A phenylalanine on an exposed loop is the landmark of this site on archease, a protein from the TACK group of archaea. Next to it is an aspartate, and nearby lie a few β-strands and a helix bearing both glutamates and aliphatic side chains.

Target sequence: MKRFEFLEHTSDAYVAAYGRTLEEAFENAALAMFEVMTDTSKVEPRERFEVSATGFDLYSLLYNWLEELLIIYYVNNVLLSRFKVREIAREGEEYHIAGEAYGEPFDPSRHEQRVEVKAVTYSLMEIKEKDGEYEVRVVFDI

The binder is an antibody Fv, starting from: VH: QVQLQQSGAELVRPGTSVKVSCKASGYKFTDGDMEWIKQRPGQGLEWIGVIGPHRGRTNYNEKFRVKATLTADKSSSTAYMQLSSLTSDDSAVYFCARRPLFYWGQGTLVTVSA VL: DIVMTQAAPSVPVTPGESVSISCRSSKSMDDKFYVDRLFWFLQRPGQSPQVLIYRIDWTVSGVPDRFSGSGSGTAFTLRISRVEAEDVGVYYCMQEYRRPLTFGSGTRLEIK

This is the structural model for those sequences.
Amino acid sequence: MKRFEFLEHTSDAYVAAYGRTLEEAFENAALAMFEVMTDTSKVEPRERFEVSATGFDLYSLLYNWLEELLIIYYVNNVLLSRFKVREIAREGEEYHIAGEAYGEPFDPSRHEQRVEVKAVTYSLMEIKEKDGEYEVRVVFDI
Amino acid sequence: QVQLQQSGAELVRPGTSVKVSCKASGYKFTDGDMEWIKQRPGQGLEWIGVIGPHRGRTNYNEKFRVKATLTADKSSSTAYMQLSSLTSDDSAVYFCARRPLFYWGQGTLVTVSA
Amino acid sequence: DIVMTQAAPSVPVTPGESVSISCRSSKSMDDKFYVDRLFWFLQRPGQSPQVLIYRIDWTVSGVPDRFSGSGSGTAFTLRISRVEAEDVGVYYCMQEYRRPLTFGSGTRLEIK
Repeated sequence: MKRFEFLEHTSDAYVAAYGRTLEEAFENAALAMFEVMTDTSKVEPRERFEVSATGFDLYSLLYNWLEELLIIYYVNNVLLSRFKVREIAREGEEYHIAGEAYGEPFDPSRHEQRVEVKAVTYSLMEIKEKDGEYEVRVVFDI
Repeated sequence: QVQLQQSGAELVRPGTSVKVSCKASGYKFTDGDMEWIKQRPGQGLEWIGVIGPHRGRTNYNEKFRVKATLTADKSSSTAYMQLSSLTSDDSAVYFCARRPLFYWGQGTLVTVSA
Repeated sequence: DIVMTQAAPSVPVTPGESVSISCRSSKSMDDKFYVDRLFWFLQRPGQSPQVLIYRIDWTVSGVPDRFSGSGSGTAFTLRISRVEAEDVGVYYCMQEYRRPLTFGSGTRLEIK
């Protein structure tokens, strides 16, 4: 199964990310976001960051999951290359996500500088299941 | 830079409605959820609810579910909160705030007076 | 609803000294789904609240390093070392791990 693919878009990065679970699709959306910015295969998963978020629906959960990761990137000056969503759960009206991300400090001698993701957007966002597989779509503002 | 410009102070009568606006600039309006918060003098802060402006999805504090209606207009980059059936308990400053790090508007004073 | 309690409504402080402001939640933040969605805000006189700290102890860009946060479970602390006159205002904690979002009642920092 392909983890993600970039879709045609006139000005921003548009991604479809896939998984056999919703958790895996969220992981692969995160990987795609960092692939916009660098070659993630060259980013070593040395340092661990705990990540959690909530959402009032699955769209806001996906948005907040990705935004927390982008905050880690900007605040800590790190690139991330491995993502684990331990659980996505609903409790009452609230969705929760807990997981972790791995990466290392940005090093311009080793890491490719493609284009920076400025923000996660709700534009064209989709979260869907077909035949027991999950697809999420998201546009990143570059 | 993110800026949230709210509409001006309102002096209104009990039993009427009021609509507060929050105009966003410095980011794409549909890129973030908008929270609304009430502050009565000396009584702290209360969360009213949230709107996701791209699809107009909302979630409300149950305390405000009947009192407040949140809407958004993508073409003007403006979020709105309507308060209905006003009473003196609704006299407060109302803030909009943009996620994820809570960039706050300047607040709108609503005064409900006979 | 999760109740956030700030037991002290005000804290007097001499400039240059350190102060701690406490916040307690009615439910533990040790939940495996959400463990660190606690914020601290400062509202200076006549201004909107501004975020100082998120995730218990992550200081927002532009906030002086004399502000720090700590805590776990149900008990959280904002520490201000070497208090300055510009630190006057009301400090609020807020939780974002379950809706409705709820704030503490606020603690006013006063220069004595």

All structures and outcomes here are computed rather than measured, with each substitution judged by how a structure prediction model rates the interface. Binder residues are marked HC (heavy chain) or LC (light chain), and numbering is sequential along each chain.

## Mutant 1: HC Arg57 and LC Tyr34

This mutant combines HC arginine 57 to histidine with LC tyrosine 34 to aspartate. The arginine, in CDR-H2, lies against target Phe56, Asp57 and Tyr59 and forms a salt bridge with Asp57. The tyrosine, in CDR-L1, grazes target Ser52 and His96.

The pair is predicted to weaken binding, so the starting design remains the current lead. HC His57 hydrogen-bonds to target Asp57 without the earlier packing, and LC Asp34 only brushes target Ser52. A new carboxylate may be unwelcome on this acidic surface, but either substitution could be responsible.

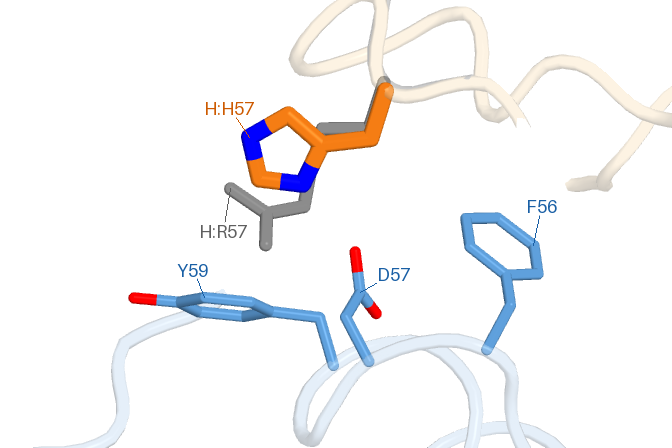
HC arginine 57 to histidine beside target Phe56, Asp57 and Tyr59, with the old side chain gray, the new one orange and target residues blue. Only one of the repeated predictions is pictured each time, with dashes for its possible hydrogen bonds; the discussion ignores those that don't recur across predictions.

## Mutant 2: LC Arg37

The substitution is LC arginine 37 to leucine, at a CDR-L1 position that forms a salt bridge with target Glu68.

By the model, this mutant is far less likely to bind, and it is dropped. The antibody can no longer be placed reliably, so there are no new contacts to read. Leucine cannot pair with a carboxylate, which suggests that the salt bridge is an anchor.

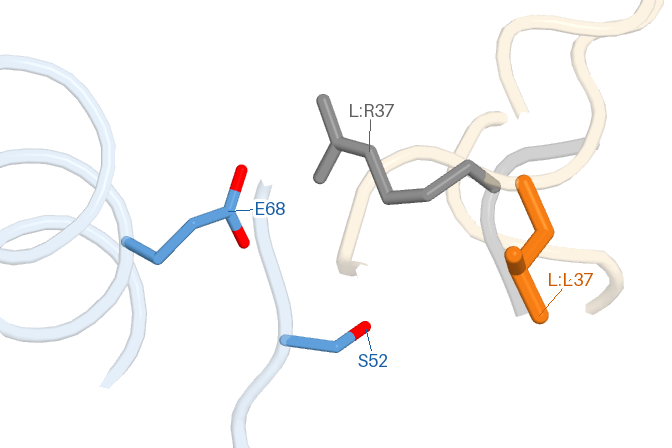
LC arginine 37 to leucine, overlaid on the earlier design's pose, with target Ser52 and Glu68.

## Mutant 3: HC Arg57

Changing HC arginine 57 to aspartate reverses the charge of the side chain that touches target Phe56 and Tyr59 and pairs with target Asp57.

Predicted binding weakens, and the current lead stands. HC Asp57 still meets target Phe56, but it sits close to the target's own Asp57, and HC Arg55 loses its hydrogen bond to target Tyr59. Trading attraction for repulsion is the likely cost.

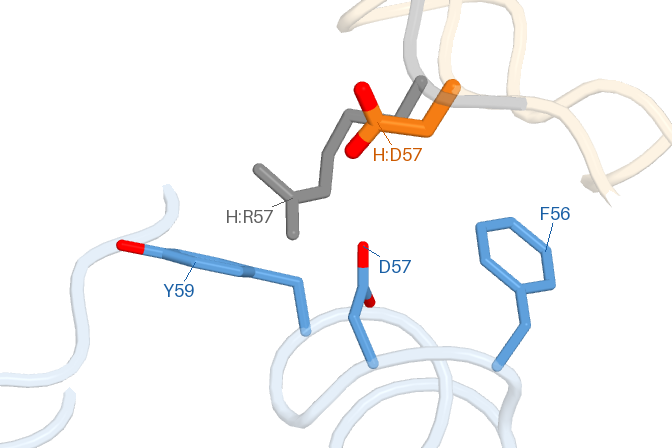
HC arginine 57 to aspartate, with target Phe56, Asp57 and Tyr59.

## Mutant 4: HC Thr30 and HC Pro100

Here HC threonine 30 to serine comes with HC proline 100 to asparagine. The threonine, in CDR-H1, just reaches target Tyr122, while the proline, in CDR-H3, rests on target Ile71.

The model finds this mutant more likely to bind, and it becomes the current lead. HC Ser30 has no stable contact, and HC Asn100 lightly touches target Asn64, Glu67 and Glu68. Elsewhere, HC Arg99 gains a salt bridge to target Glu67, and LC Trp58 reaches target Asn76. Removing proline may let CDR-H3 settle against the helix, though neither substitution is tested alone.

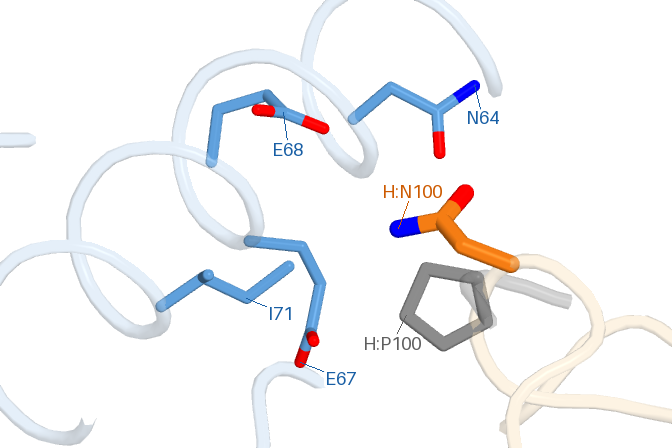
HC proline 100 to asparagine, with target Asn64, Glu67, Glu68 and Ile71.

## Mutant 5: HC Asp33

In CDR-H1, HC aspartate 33 to asparagine neutralizes a side chain that lies against target Tyr122 and hydrogen-bonds to it.

Predicted binding is essentially unchanged, and the aspartate stays. Asparagine makes the same contacts, so the negative charge appears dispensable here.

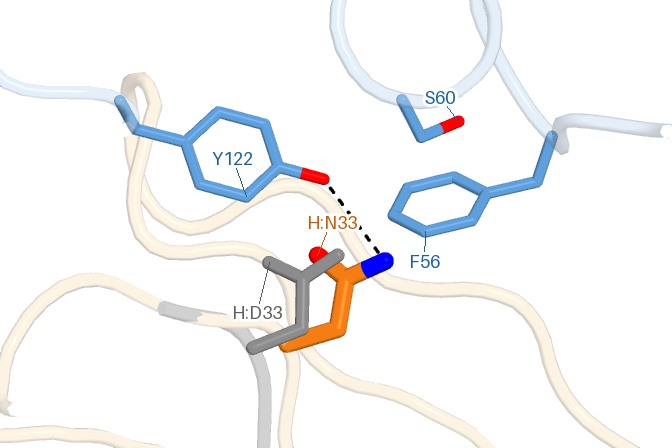
HC aspartate 33 to asparagine, with target Phe56, Ser60 and Tyr122.

## Mutant 6: LC Arg99

Next is LC arginine 99 to asparagine, in CDR-L3. The arginine hydrogen-bonds to target Thr54, leans on Phe56, and holds Glu94 through both a salt bridge and a backbone hydrogen bond.

This is predicted to weaken binding sharply, and it is discarded. No dependable pose emerges. Short, neutral asparagine probably cannot span the target's Phe56 loop and Glu94 as arginine does.

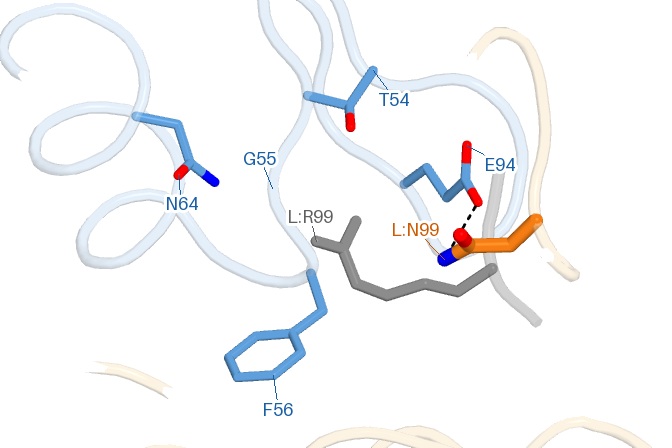
LC arginine 99 to asparagine, with target Thr54, Gly55, Phe56, Asn64 and Glu94.

## Mutant 7: HC Arg57

HC arginine 57 to histidine now comes alone. In the current lead, the arginine contacts target Phe56 and Tyr122 and pairs with target Asp57.

The mutant is more likely to bind, by the model, and the histidine is carried forward. Its ring sits against target Phe56 and Asp57. HC Asn100 gains contact with target Ile71 and HC Gly32 a backbone hydrogen bond to target Tyr63, while HC Asp33 lets go of target Tyr122.

A compact, mostly neutral ring seems to suit this loop without needing a salt bridge. That casts suspicion on LC Asp34 in mutant 1, although the heavy chain has also changed since then.

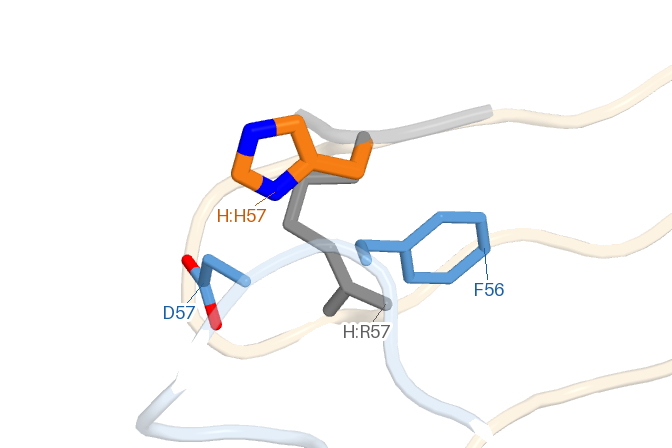
HC arginine 57 to histidine, with the old binder overlaid on the new pose beside target Phe56 and Asp57.

## Mutant 8: HC Ser30 and HC Arg99

The substitutions are HC serine 30 to valine and HC arginine 99 to tyrosine. The serine has no lasting contact. The arginine, in CDR-H3, runs along target Asn64 and Glu67, hydrogen-bonding to the first and forming a salt bridge with the second.

Together they weaken predicted binding, and neither is kept. HC Tyr99 still touches target Glu67 but makes neither polar interaction, and HC Val30 finds no steady partner. The lost charge pair is the likelier cause, though valine cannot be cleared.

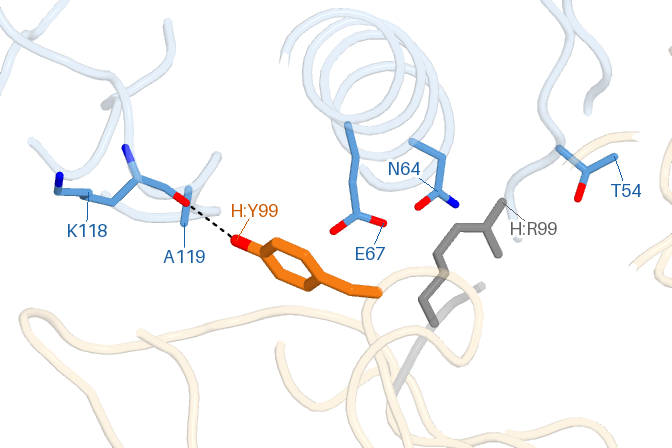
HC arginine 99 to tyrosine, with target Thr54, Asn64, Glu67, Lys118 and Ala119.

## Mutant 9: HC Ile51

HC isoleucine 51 to aspartate alters a CDR-H2 residue that only skims target Phe56.

Binding becomes less likely in the model, so isoleucine stays. The aspartate has no consistent target contact, and the backbone hydrogen bond to target Tyr63 shifts from HC Gly32 to HC Asp33. These contacts explain little. Isoleucine here commonly faces into the antibody, so a charge may disturb the loop's support.

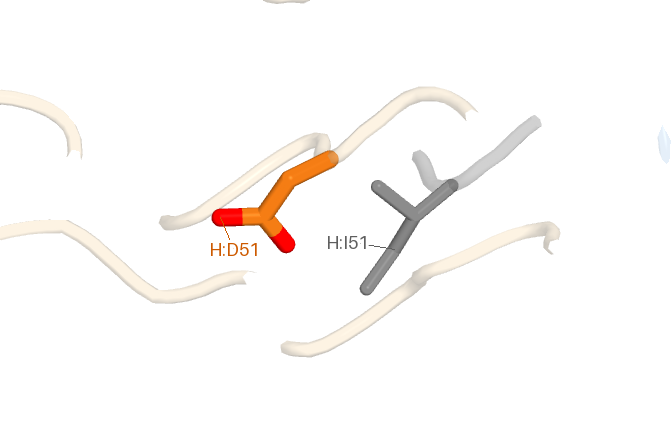
HC isoleucine 51 to aspartate, with no target residue close enough to draw.

## Mutant 10: LC Trp58

In CDR-L2, the substitution is LC tryptophan 58 to leucine. The indole covers a largely hydrophobic patch of target Phe49, Ile72, Val75 and Asn76.

The model predicts weaker binding, and tryptophan is retained. Leucine keeps only target Phe49, and LC Val35 loses its hold on target Ser52. Leucine is presumably too small to reach both strand and helix.

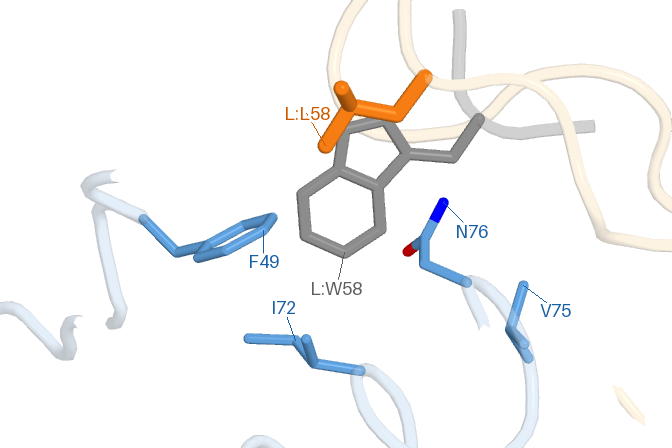
LC tryptophan 58 to leucine, with target Phe49, Ile72, Val75 and Asn76.

## Mutant 11: LC Pro100

LC proline 100 to arginine changes a CDR-L3 residue with no persistent target contact.

It is predicted to strengthen binding and joins the current lead. The new arginine makes no steady contact either. However, HC Arg98 gains a hydrogen bond to target Tyr63 and a salt bridge to Glu67, and LC Arg98 pairs with target Glu91. Heavy-chain contacts with target Lys118 and Val75 are lost. The benefit looks indirect, perhaps arising from loop shape or added positive charge near an acidic surface.

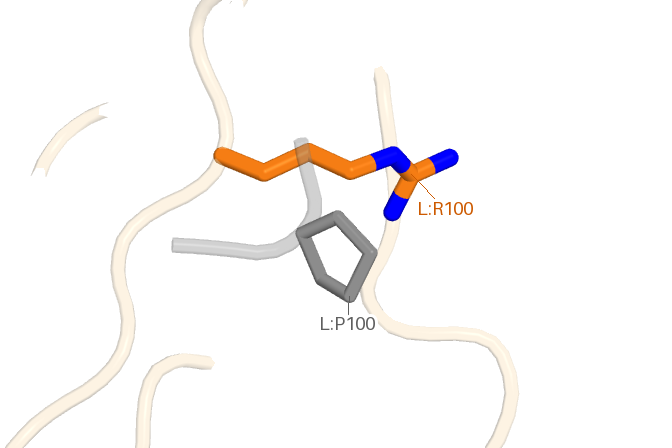
LC proline 100 to arginine, with no target residue near enough to show.

## Mutant 12: LC Arg55

LC arginine 55 to methionine replaces a CDR-L2 side chain that hydrogen-bonds to the backbone of target Glu50.

By the model, the result is less likely to bind, and it is set aside. Methionine makes no stable contact, probably because it offers length but no side-chain hydrogen-bond donor.

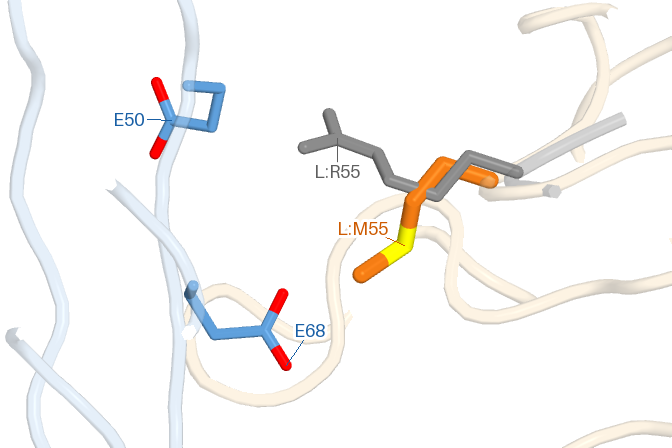
LC arginine 55 to methionine, with target Glu50 and Glu68.

## Mutant 13: LC Tyr34 and LC Arg55

This mutant joins LC tyrosine 34 to tryptophan with LC arginine 55 to leucine. The tyrosine brushes target Ser52, and the arginine bonds to the backbone of target Glu50.

Predicted binding falls steeply, and both are rejected. The model gives no trustworthy pose. Leucine, like methionine, cannot supply the hydrogen bond, and tryptophan may crowd CDR-L1, but their shares of the damage cannot be separated.

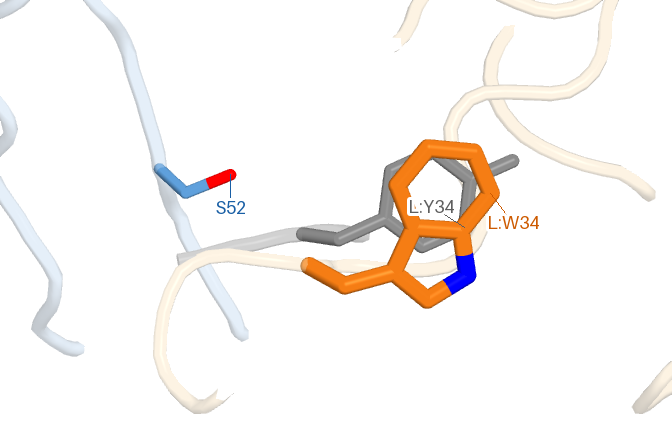
LC tyrosine 34 to tryptophan, with target Ser52.

## Mutant 14: LC Tyr54

LC tyrosine 54 to isoleucine falls in the framework just before CDR-L2. The tyrosine hydrogen-bonds to target Glu68 and rests against Ile71.

The substitution is predicted to strengthen binding and is kept. Isoleucine only grazes target Ile71 and Val75, so its own contacts do not explain the gain. A smaller side chain may let neighboring loops seat better.

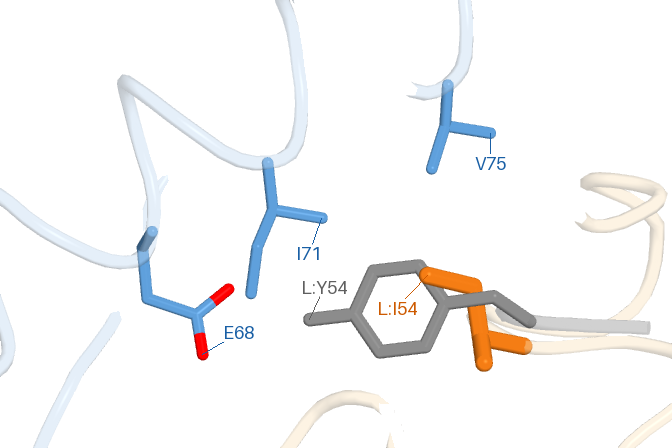
LC tyrosine 54 to isoleucine, with target Glu68, Ile71 and Val75.

## What the predictions favor

Mutant 14 is the best design overall, with a confidently modelled interface, and by the model it is far more likely to bind than the start. It carries HC Ser30, His57 and Asn100, plus LC Ile54 and Arg100.

Final sequence: VH: QVQLQQSGAELVRPGTSVKVSCKASGYKFSDGDMEWIKQRPGQGLEWIGVIGPHRGHTNYNEKFRVKATLTADKSSSTAYMQLSSLTSDDSAVYFCARRNLFYWGQGTLVTVSA VL: DIVMTQAAPSVPVTPGESVSISCRSSKSMDDKFYVDRLFWFLQRPGQSPQVLIIRIDWTVSGVPDRFSGSGSGTAFTLRISRVEAEDVGVYYCMQEYRRRLTFGSGTRLEIK

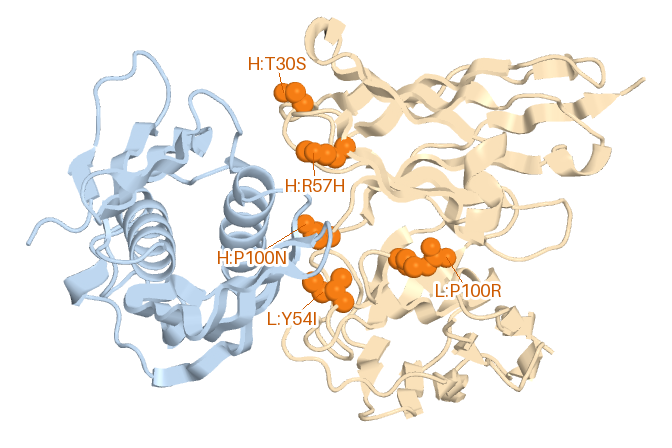
The final complex, with the target pale blue, the binder pale orange and side chains that differ from the start as orange spheres.

The predictions favor arginines facing the target's acids and exposed backbone. The strongest cases are LC Arg37 at target Glu68 and LC Arg99 across target Thr54, Phe56 and Glu94, followed by LC Arg55 at the target's Glu50 backbone. Target Glu67 also draws an arginine, HC Arg98 in the final pose.

Rings supply much of the packing: LC Trp58 spans target Phe49 and the helix, and HC His57 meets target Phe56. LC Phe33, never varied, covers the strands around target His96. The modelled interface also improves with isoleucine at LC 54 and in both mutants that replace a CDR3 proline, probably through indirect effects.

The model disfavors acids at HC 51 and HC 57, shrinking LC Trp58 to leucine, and swapping the anchoring arginines for side chains that lack their charge and hydrogen-bonding reach.